Side-chain choices in a minibinder against MbtK

The target is MbtK, a lysine N-acyltransferase from Actinomycetes. Its site combines a short helix, the loop that follows it and a strand with an accessible backbone edge.

Target sequence: MHFEVLRADAQPGEPWAALADRSCPEVGPVLAEDLSAEPMKFRTDPQHRISVRPMTVGDLADVTRWVNEPHVAKWWDEHRTPEQVAAYYGPALRGEEPTRLWVWEVNGRSIGFGQDYRISDYPEYALVCSRPDAIGFDYAIGEAAFVGKGIGTAILWVYLRDIVWPAYPGASEFFAAPDHRNKASLRVLVKLGFTPGVWFDEPADGGRVDTVVGHSLDVAQVMGLNPVTR

Starting minibinder, 80 residues: SREELKKIVVENIKLILEKFKPHAYIYFRPETIKPDRYDRWTDEQLIKLGKVQEEVLKSPDKSKEGFKKFVKQYVEILLS

Modelled complex:
């Protein structure tokens, strides 16, 4: 597994555990044991170099195409046209909202996107969190060729560990709430150490209601097992 | 009584969500709200929330503005 994130010192063919080690040296040796059961096997796939980069306005054509792909559209049912996509994501891209937007890449190819935000900036969603300073995130693998191959789990971990975690020092919880029927997404979160919690309803297109299941990650137990071995 | 405080807070949050249901963008499934969701809250946070909830439940105010006020108070306690 190759990746390129906030720390741009990755070596070609370098295993994820070794890169995680250099990114947070005191964490790597301990996490290697904790990660080897499930996540490590997809992190050591040298055919899938992962990178995450800031989204720009030029990426919105891909986002528009991705949200209209059948495997995305069944879960993301609102922003379909280029104009709707630009209206929805534009404010964050212009710095008018605190949500951060990212393009997810495999071998230099844009394959999906993610967003992260302080849940307290969106107060009704703060009611669903179990910790004081939860960071919310959402993501989609847009390119169908990359769905269902373990790549989604690998790049979500890289995104959370290398992009989200450093950006929110002091955060105690990461939170996401997939639709209760989205078994693939639910499985990915549980594999990464998230715990399912409260169920809640969100409005959806056409007067429908989506029922989602909140999932919480204890950041200190999973991300910071030894981020500072001082 | 910490366990009692968590139970009270959970029951009160269910009542408040029902009171303001027409104004909430999201709606909690009441049967899925358990006391352990507050395990990481301090005793001070739980006491403050309980007091805010009591005032909200005593009030006849069911307006959208009343709901926004409660949510703001909740977030302030959460971040304290």
């Amino acid at each position: 597994m190759h990746f390129e994130v906030l720390r741009a010192d990755a070596q070609p063919g370098e295993p994820w555990a070794a890169l995680a080690d250099r990114s947070c040296p005191e964490v790597g040796p301990v996490l290697a044991e904790d990660l080897s059961a499930e996540p490590m096997k997809f992190r050591t796939d040298p055919q899938h170099r992962i990178s995450v980069r800031p989204m720009t306005v030029g990426d919105l054509a891909d986002v528009t195409r991705w949200v209209n792909e059948p495997h995305v559209a069944k879960w993301w049912d609102e922003h379909r046209t280029p104009e709707q996509v630009a209206a929805y994501y534009g404010p964050a891209l212009r710095g008018e909202e605190p949500t951060r937007l990212w393009v997810w890449e495999v071998n230099g190819r844009s394959i999906g996107f993610g967003q992260d935000y302080r849940i307290s900036d969106y107060p009704e969603y703060a009611l669903v969190c179990s910790r004081p300073d939860a960071i919310g995130f959402d993501y989609a693998i847009g390119e169908a060729a990359f769905v269902g191959k373990g790549i989604g789990t690998a790049i979500l971990w890289v995104y959370l560990r290398d992009i989200v975690w450093p950006a929110y020092p002091g955060a105690s919880e990461f939170f996401a709430a997939p639709d209760h029927r989205n078994k693939a997404s639910l499985r990915v979160l549980v594999k990464l150490g998230f715990t399912p919690g409260v169920w809640f309803d969100e409005p959806a297109d056409g007067g429908r209601v989506d029922t989602v299941v909140g999932h919480s990650l204890d950041v200190a137990q999973v991300m910071g097992l030894n981020p500072v071995t001082r | 009584s910490r366990e009692e405080l968590k139970k009270i807070v959970v029951e009160n949050i269910k009542l408040i969500l029902e009171k303001f249901k027409p104004h909430a963008y999201i709606y909690f499934r009441p049967e899925t709200i358990k006391p352990d969701r507050y395990d990481r809250w301090t005793d001070e946070q739980l006491i403050k929330l309980g007091k805010v909830q009591e005032e909200v439940l005593k009030s006849p105010d069911k307006s959208k503005e009343g709901f926004k006020k409660f949510v703001k108070q909740y977030v302030e306690i959460l971040l304290s």

A binder loop pairs with the target strand at W199 and D201 and reaches across to target E124–V128. The binder's third helix lies against that same target helix and the loop residues R131 and P132. All structures and outcomes here are computed rather than measured, with each effect judged by comparing predicted interfaces. Every step modifies the current lead, initially the starting design, and mutations always refer to the binder.

Step 1. Y25→R, in the binder loop, leaves the modelled interaction about as strong as before. Arginine keeps the backbone hydrogen bond to target E124 but gives up the tyrosine's packing against Y125 and P203, suggesting that those ring contacts contribute little. The mutation is not kept.

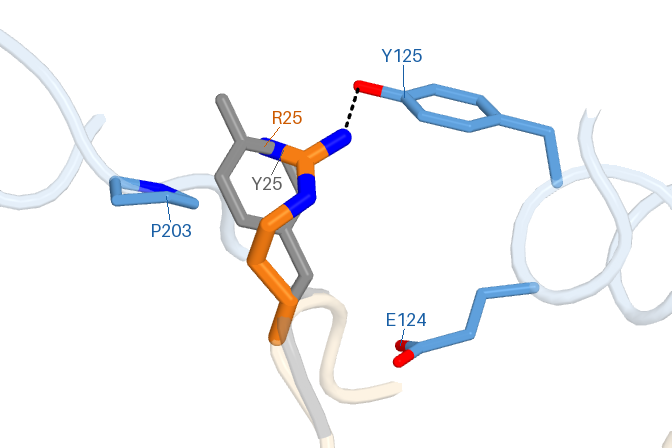
Y25→R near target E124, Y125 and P203, with the old side chain gray, the new one orange and target residues blue. The close-ups each come from a single predicted structure, whose polar contacts are dashed; the text goes by what most predictions agree on, which may be fewer bonds.

Step 2. Y25→K and R40→S, both at loop positions, together make no appreciable difference to predicted binding. Lysine retains the contacts with target E124 and P203. Serine hydrogen-bonds to the backbone of target S130, shedding both a salt bridge to D218 and a close approach to the positively charged R131. These changes may offset one another, and the current lead stays.

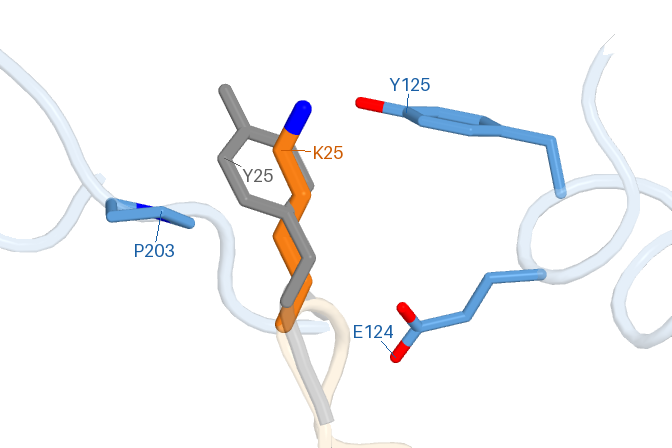
Y25→K beside target E124, Y125 and P203.

Step 3. With L78→I, near the end of the third helix, the modelled interaction is essentially unchanged. Leucine rests against target R131 and P132, whereas its isomer reaches only P132. The leucine's contact with R131 therefore seems dispensable. Isoleucine is not adopted.

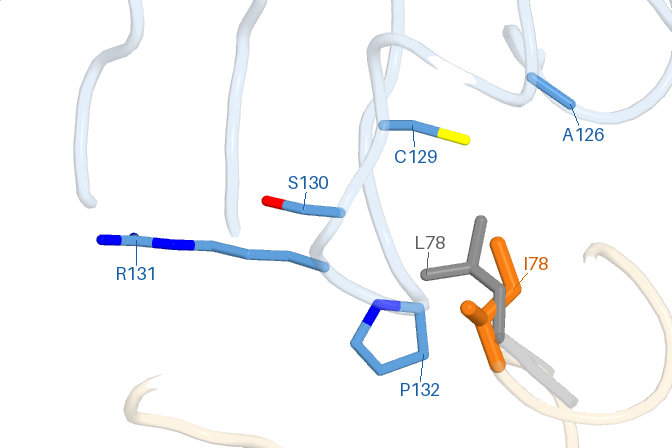
L78→I with target A126 and C129–P132.

Step 4. L78→G is predicted to boost binding greatly. Side-chain packing gives way to a backbone hydrogen bond with target R131. Elsewhere, binder R40 escapes its like-charge encounter with target R131, gaining a backbone hydrogen bond to it and a salt bridge to E173, while binder W41 settles against target P132. Removing the side chain plausibly lets this whole region seat better. This variant becomes the current lead.

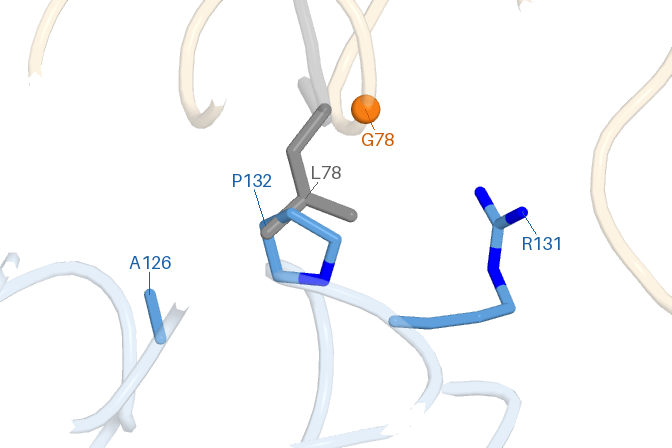
L78→G near target A126, R131 and P132.

Step 5. Y27→K, in the loop, has no clear effect on predicted binding. Both residues form a main-chain hydrogen bond with the backbone of target D201. Such pairing does not directly use the side chain, which may explain the tolerance. The current lead keeps tyrosine.

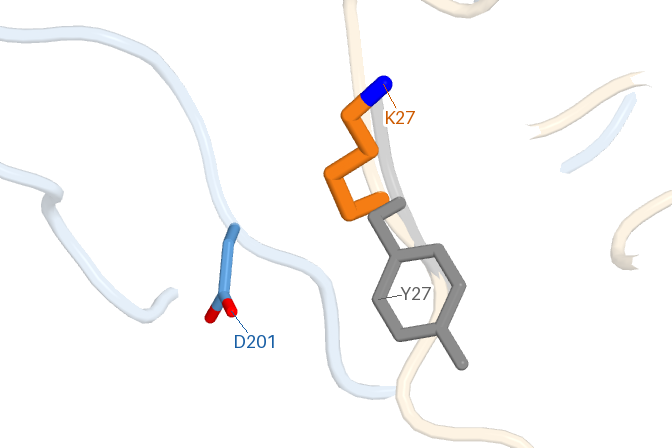
Y27→K opposite target D201.

Step 6. After I26→N, in the same loop, the modelled interaction gets weaker. Isoleucine nestles against target E124, Y125 and F200, but asparagine touches only F200, and binder positions 25 and 26 both lose their backbone hydrogen bonds to E124. A polar amide seems poorly suited to this partly aromatic surface, so isoleucine stays.

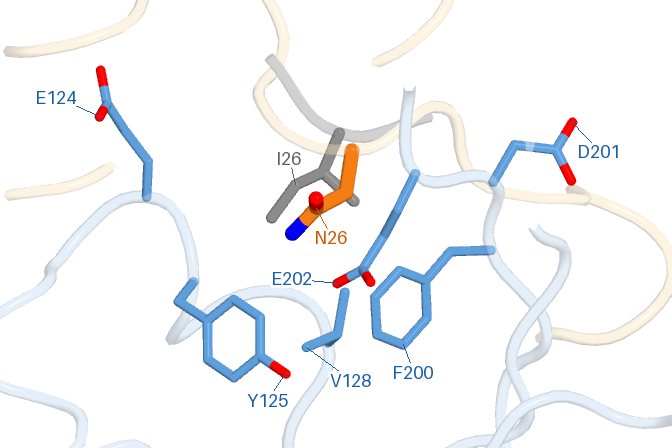
I26→N among target E124, Y125, V128 and F200.

Step 7. R40→H is predicted to diminish binding. Histidine still touches and hydrogen-bonds to target R131, but the salt bridge to E173 disappears, as does the bond from binder G78 to target R131. The shorter, mostly neutral side chain probably cannot replace arginine's reach and charge. The mutation is dropped.

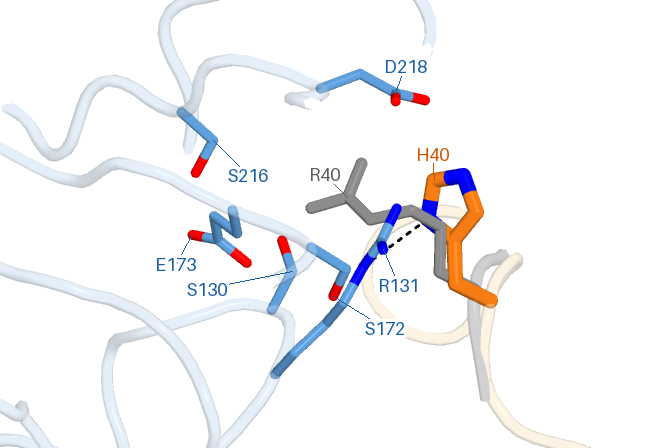
R40→H near target R131, E173 and D218.

Step 8. I26→E makes the modelled interaction much weaker. Glutamate finds no lasting contact, and neighboring binder Y25 loses its hold on target E124, Y125 and P203. Burying a carboxylate is costly, especially beside an acidic residue such as target E124. Together with asparagine, this points to a hydrophobic preference, and isoleucine is retained.

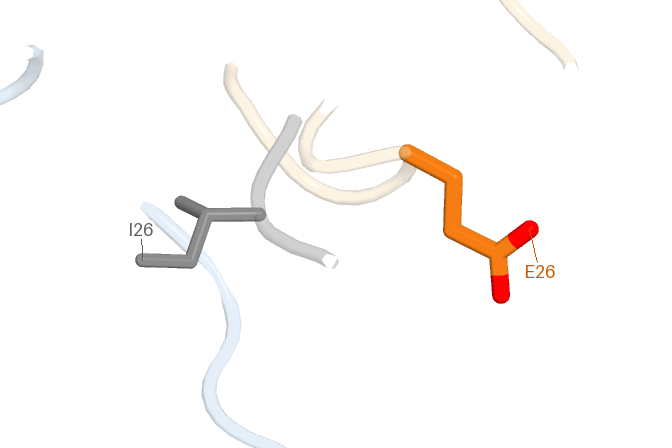
I26→E, with the old binder laid onto the new pose.

Step 9. T32→M in the loop and V71→F in the third helix are together predicted to diminish binding sharply. In the current lead, threonine hydrogen-bonds to the backbone of target W199 and valine lies against P123. The double mutant cannot be placed reliably on the target. Added bulk may be responsible, but neither mutation can be blamed individually, and both are discarded.

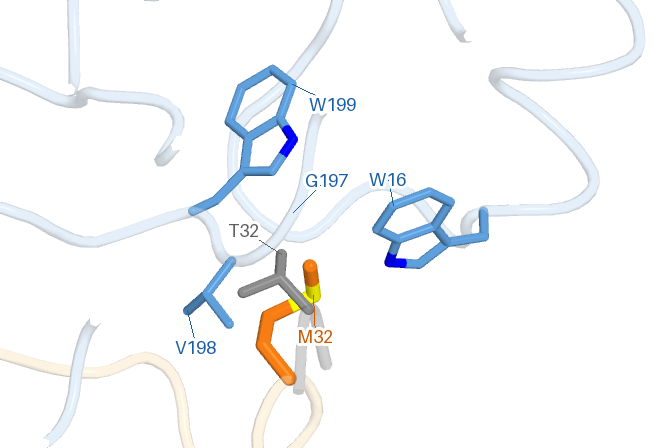
T32→M with target W16, G197, V198 and W199.

Step 10. T32→N gives a weaker modelled interaction. Asparagine still leans on target W199 but loses the hydrogen bond to its backbone. Polarity alone appears insufficient, since a hydrogen bond also needs the distance and angle that threonine's hydroxyl provides. Threonine remains.

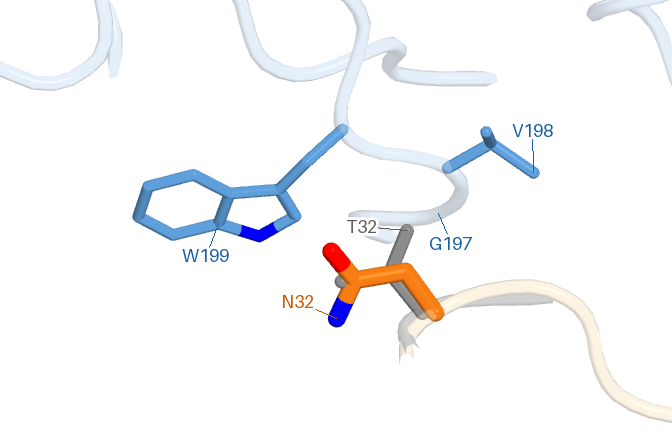
T32→N beside target G197, V198 and W199.

Step 11. With R40→Y, predicted binding diminishes. Tyrosine spreads over target S130, R131, S172 and D218 and hydrogen-bonds to D218, yet the salt bridge to E173 is gone. Broader contact apparently does not repay the lost charge pairing, and the current lead stands.

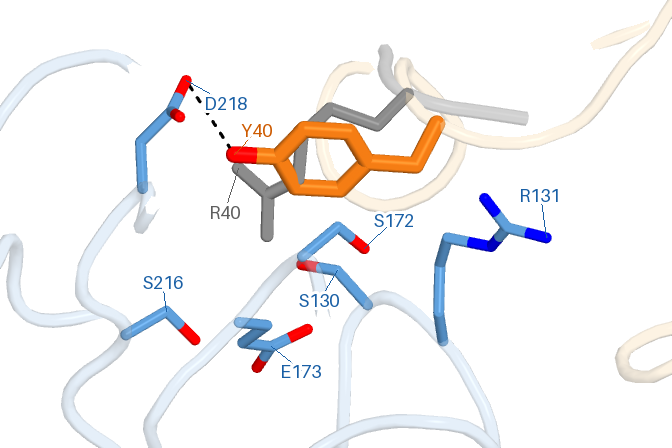
R40→Y among target S130, R131, S172, E173 and D218.

Step 12. When the loop mutations A24→D and R29→G are combined, the modelled interaction gets far weaker. Position 24 only grazes the target in either form. Arginine 29 pairs with the backbone of target W199, lies against that residue, forms a salt bridge to D201 and hydrogen-bonds to T211, whereas glycine merely brushes W199. The loop's backbone bonds to target E124 also vanish. Losing arginine is a plausible cause, though the pair does not isolate it. Neither mutation is kept.

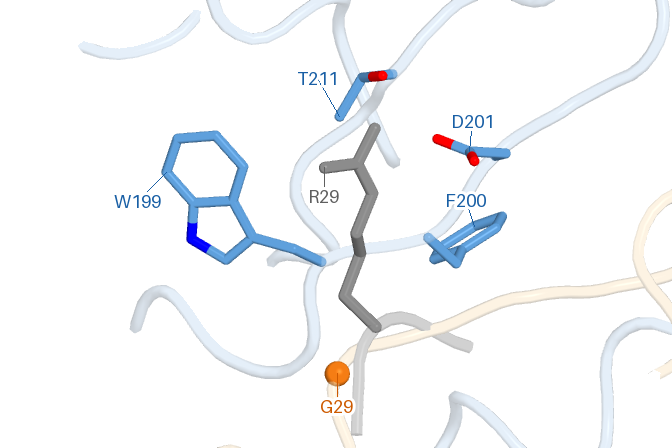
R29→G near target W199, F200, D201 and T211.

Step 13. R37→K, another loop mutation, is predicted to boost binding. Lysine preserves the hydrogen bonds to the backbone of target L127 and C129 and adds packing against V198. Its amine can serve the same backbone carbonyls, while its slimmer chain may fit better beside the valine. The current lead now carries G78 and K37.

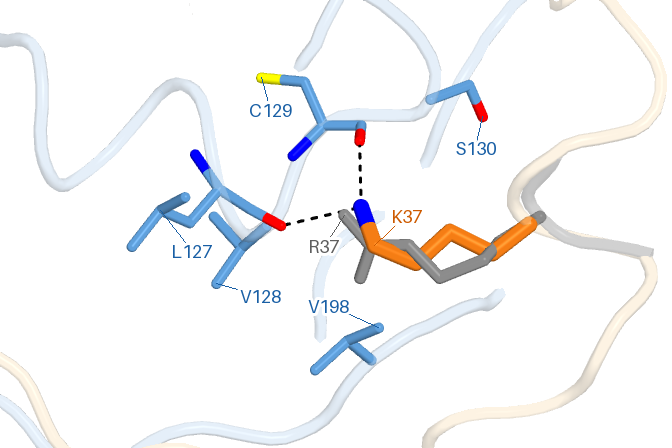
R37→K near target L127, C129 and V198, with the old binder laid onto the new pose.

Step 14. W41→S, in the loop before the second helix, leaves the modelled interaction much weaker. Tryptophan hydrogen-bonds to the backbone of target S130 and covers P132. Serine makes no persistent contact, and the binder shifts position. The indole, offering both a broad face and a hydrogen-bond donor, likely acts as an anchor, and it stays.

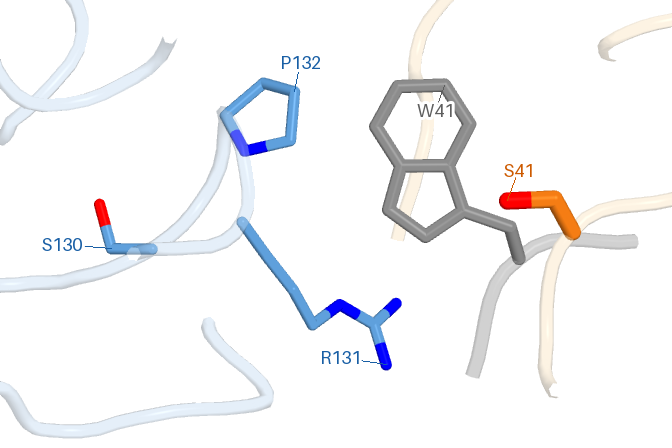
W41→S beside target S130, R131 and P132.

Step 15. With L17→F in the first helix and Y27→K in the loop, the modelled interaction gets stronger. Position 17 goes from skimming target L127 to having no stable target contact. Position 27 keeps its backbone bond to target D201 but no longer touches target W16. These contacts do not explain the gain. Y27→K alone is neutral in step 5, but on a different background, so the credit remains uncertain. Both mutations enter the current lead.

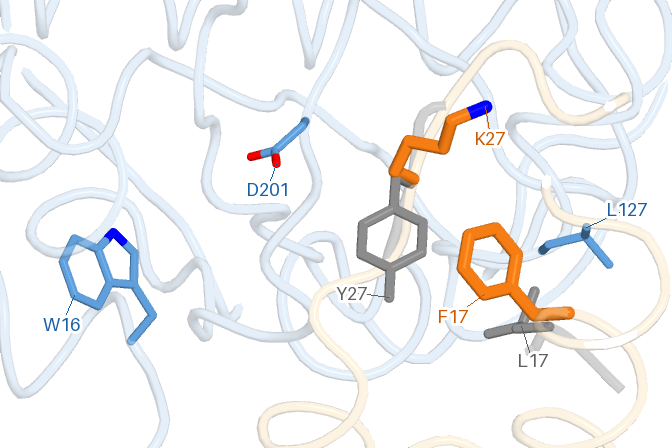
Y27→K and L17→F with target W16, L127 and D201.

Step 16. R40→F is expected to diminish binding. Phenylalanine lies against target S130, R131 and D218, but lacks arginine's salt bridges to E173 and D218 and its hydrogen bond to the S172 backbone. Binder Q45 and G78 also lose their bonds to target R131. Again a ring seems a poor substitute for a positive charge, and arginine is kept.

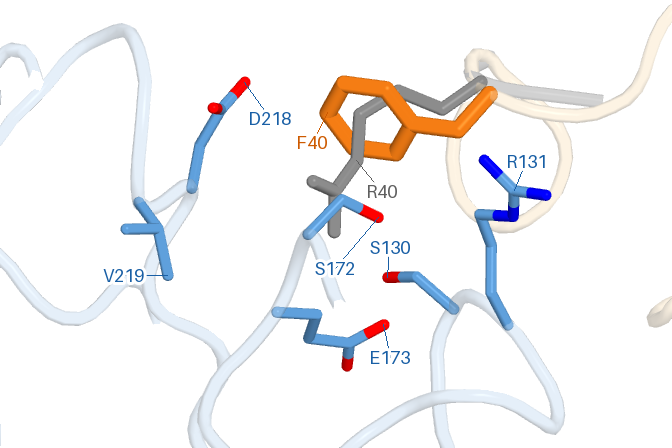
R40→F among target S130, R131, S172, E173 and D218.

Step 17. F28→Y in the loop and F70→W in the third helix leave predicted binding roughly level. Tyrosine keeps the contact with target V128 and adds L127, while binder F67 loses its own contact with L127. Position 70 scarcely reaches the target either way. One contact may simply replace another, and neither mutation is carried forward.

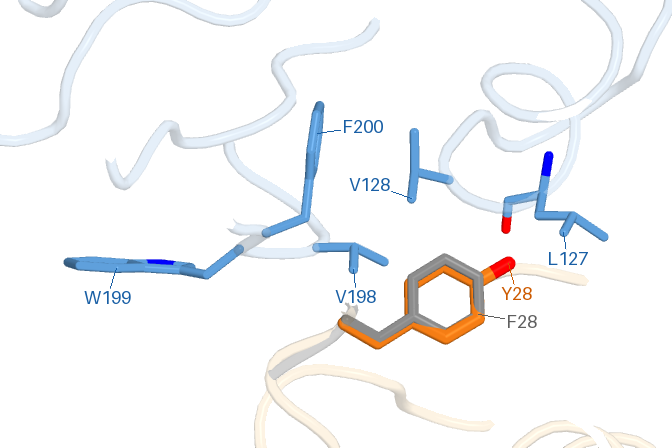
F28→Y near target L127, V128 and V198–F200.

Step 18. H23→N, in the first helix, weakens the modelled interaction. Both residues make only glancing contact with target E124, so the contacts offer no explanation. Histidine is retained.

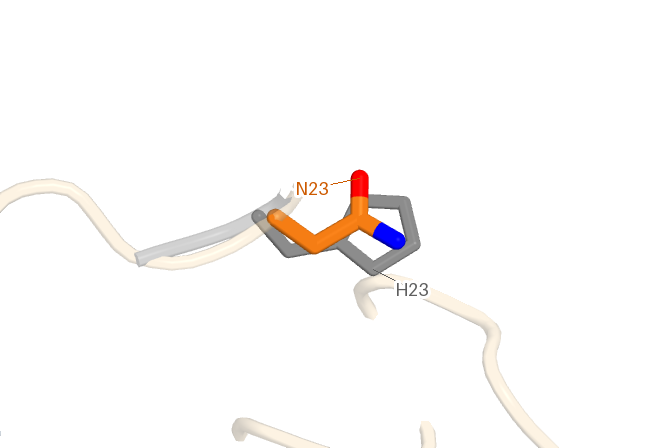
H23→N, with the old binder laid onto the new pose.

The best design of the series combines L17→F, Y27→K, R37→K and L78→G. Its interface is modelled with confidence, and its predicted binding is far stronger than that of the starting design.

Final sequence: SREELKKIVVENIKLIFEKFKPHAYIKFRPETIKPDKYDRWTDEQLIKLGKVQEEVLKSPDKSKEGFKKFVKQYVEIGLS

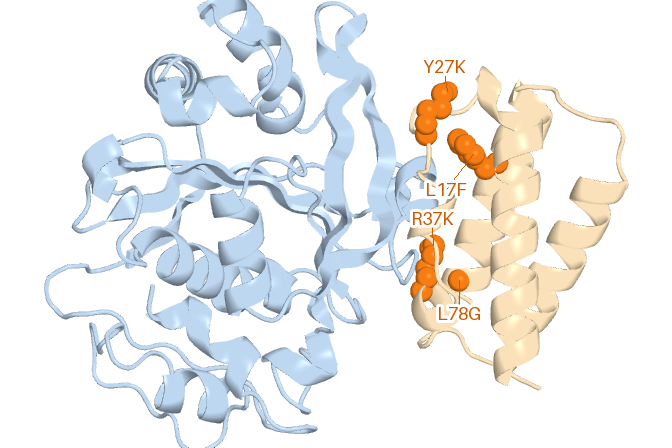
The final complex, with the target pale blue, the binder pale orange and the side chains that differ from the start as orange spheres.

Along the target strand, the predictions favor a binder loop that pairs its backbone with W199 and D201. Within that loop, they favor hydrophobic isoleucine at 26 against target Y125 and F200, threonine at 32 for its bond to W199, and probably arginine at 29 beside D201. Binder positions 25 and 27 tolerate long, positively charged side chains.

Around the target loop, the predictions favor glycine at binder position 78, tryptophan at 41 against target P132, and lysine at 37 between the target backbone and V198. Once G78 is present, arginine at 40 suits the acidic target residues E173 and D218 better than histidine, tyrosine or phenylalanine does. Binder H23 and the F17 and K27 pair are also preferred, for reasons the contacts leave open. The predictions argue against asparagine or glutamate at 26, a small residue at 41, a branched aliphatic side chain at 78, and enlarging positions 32 and 71 together.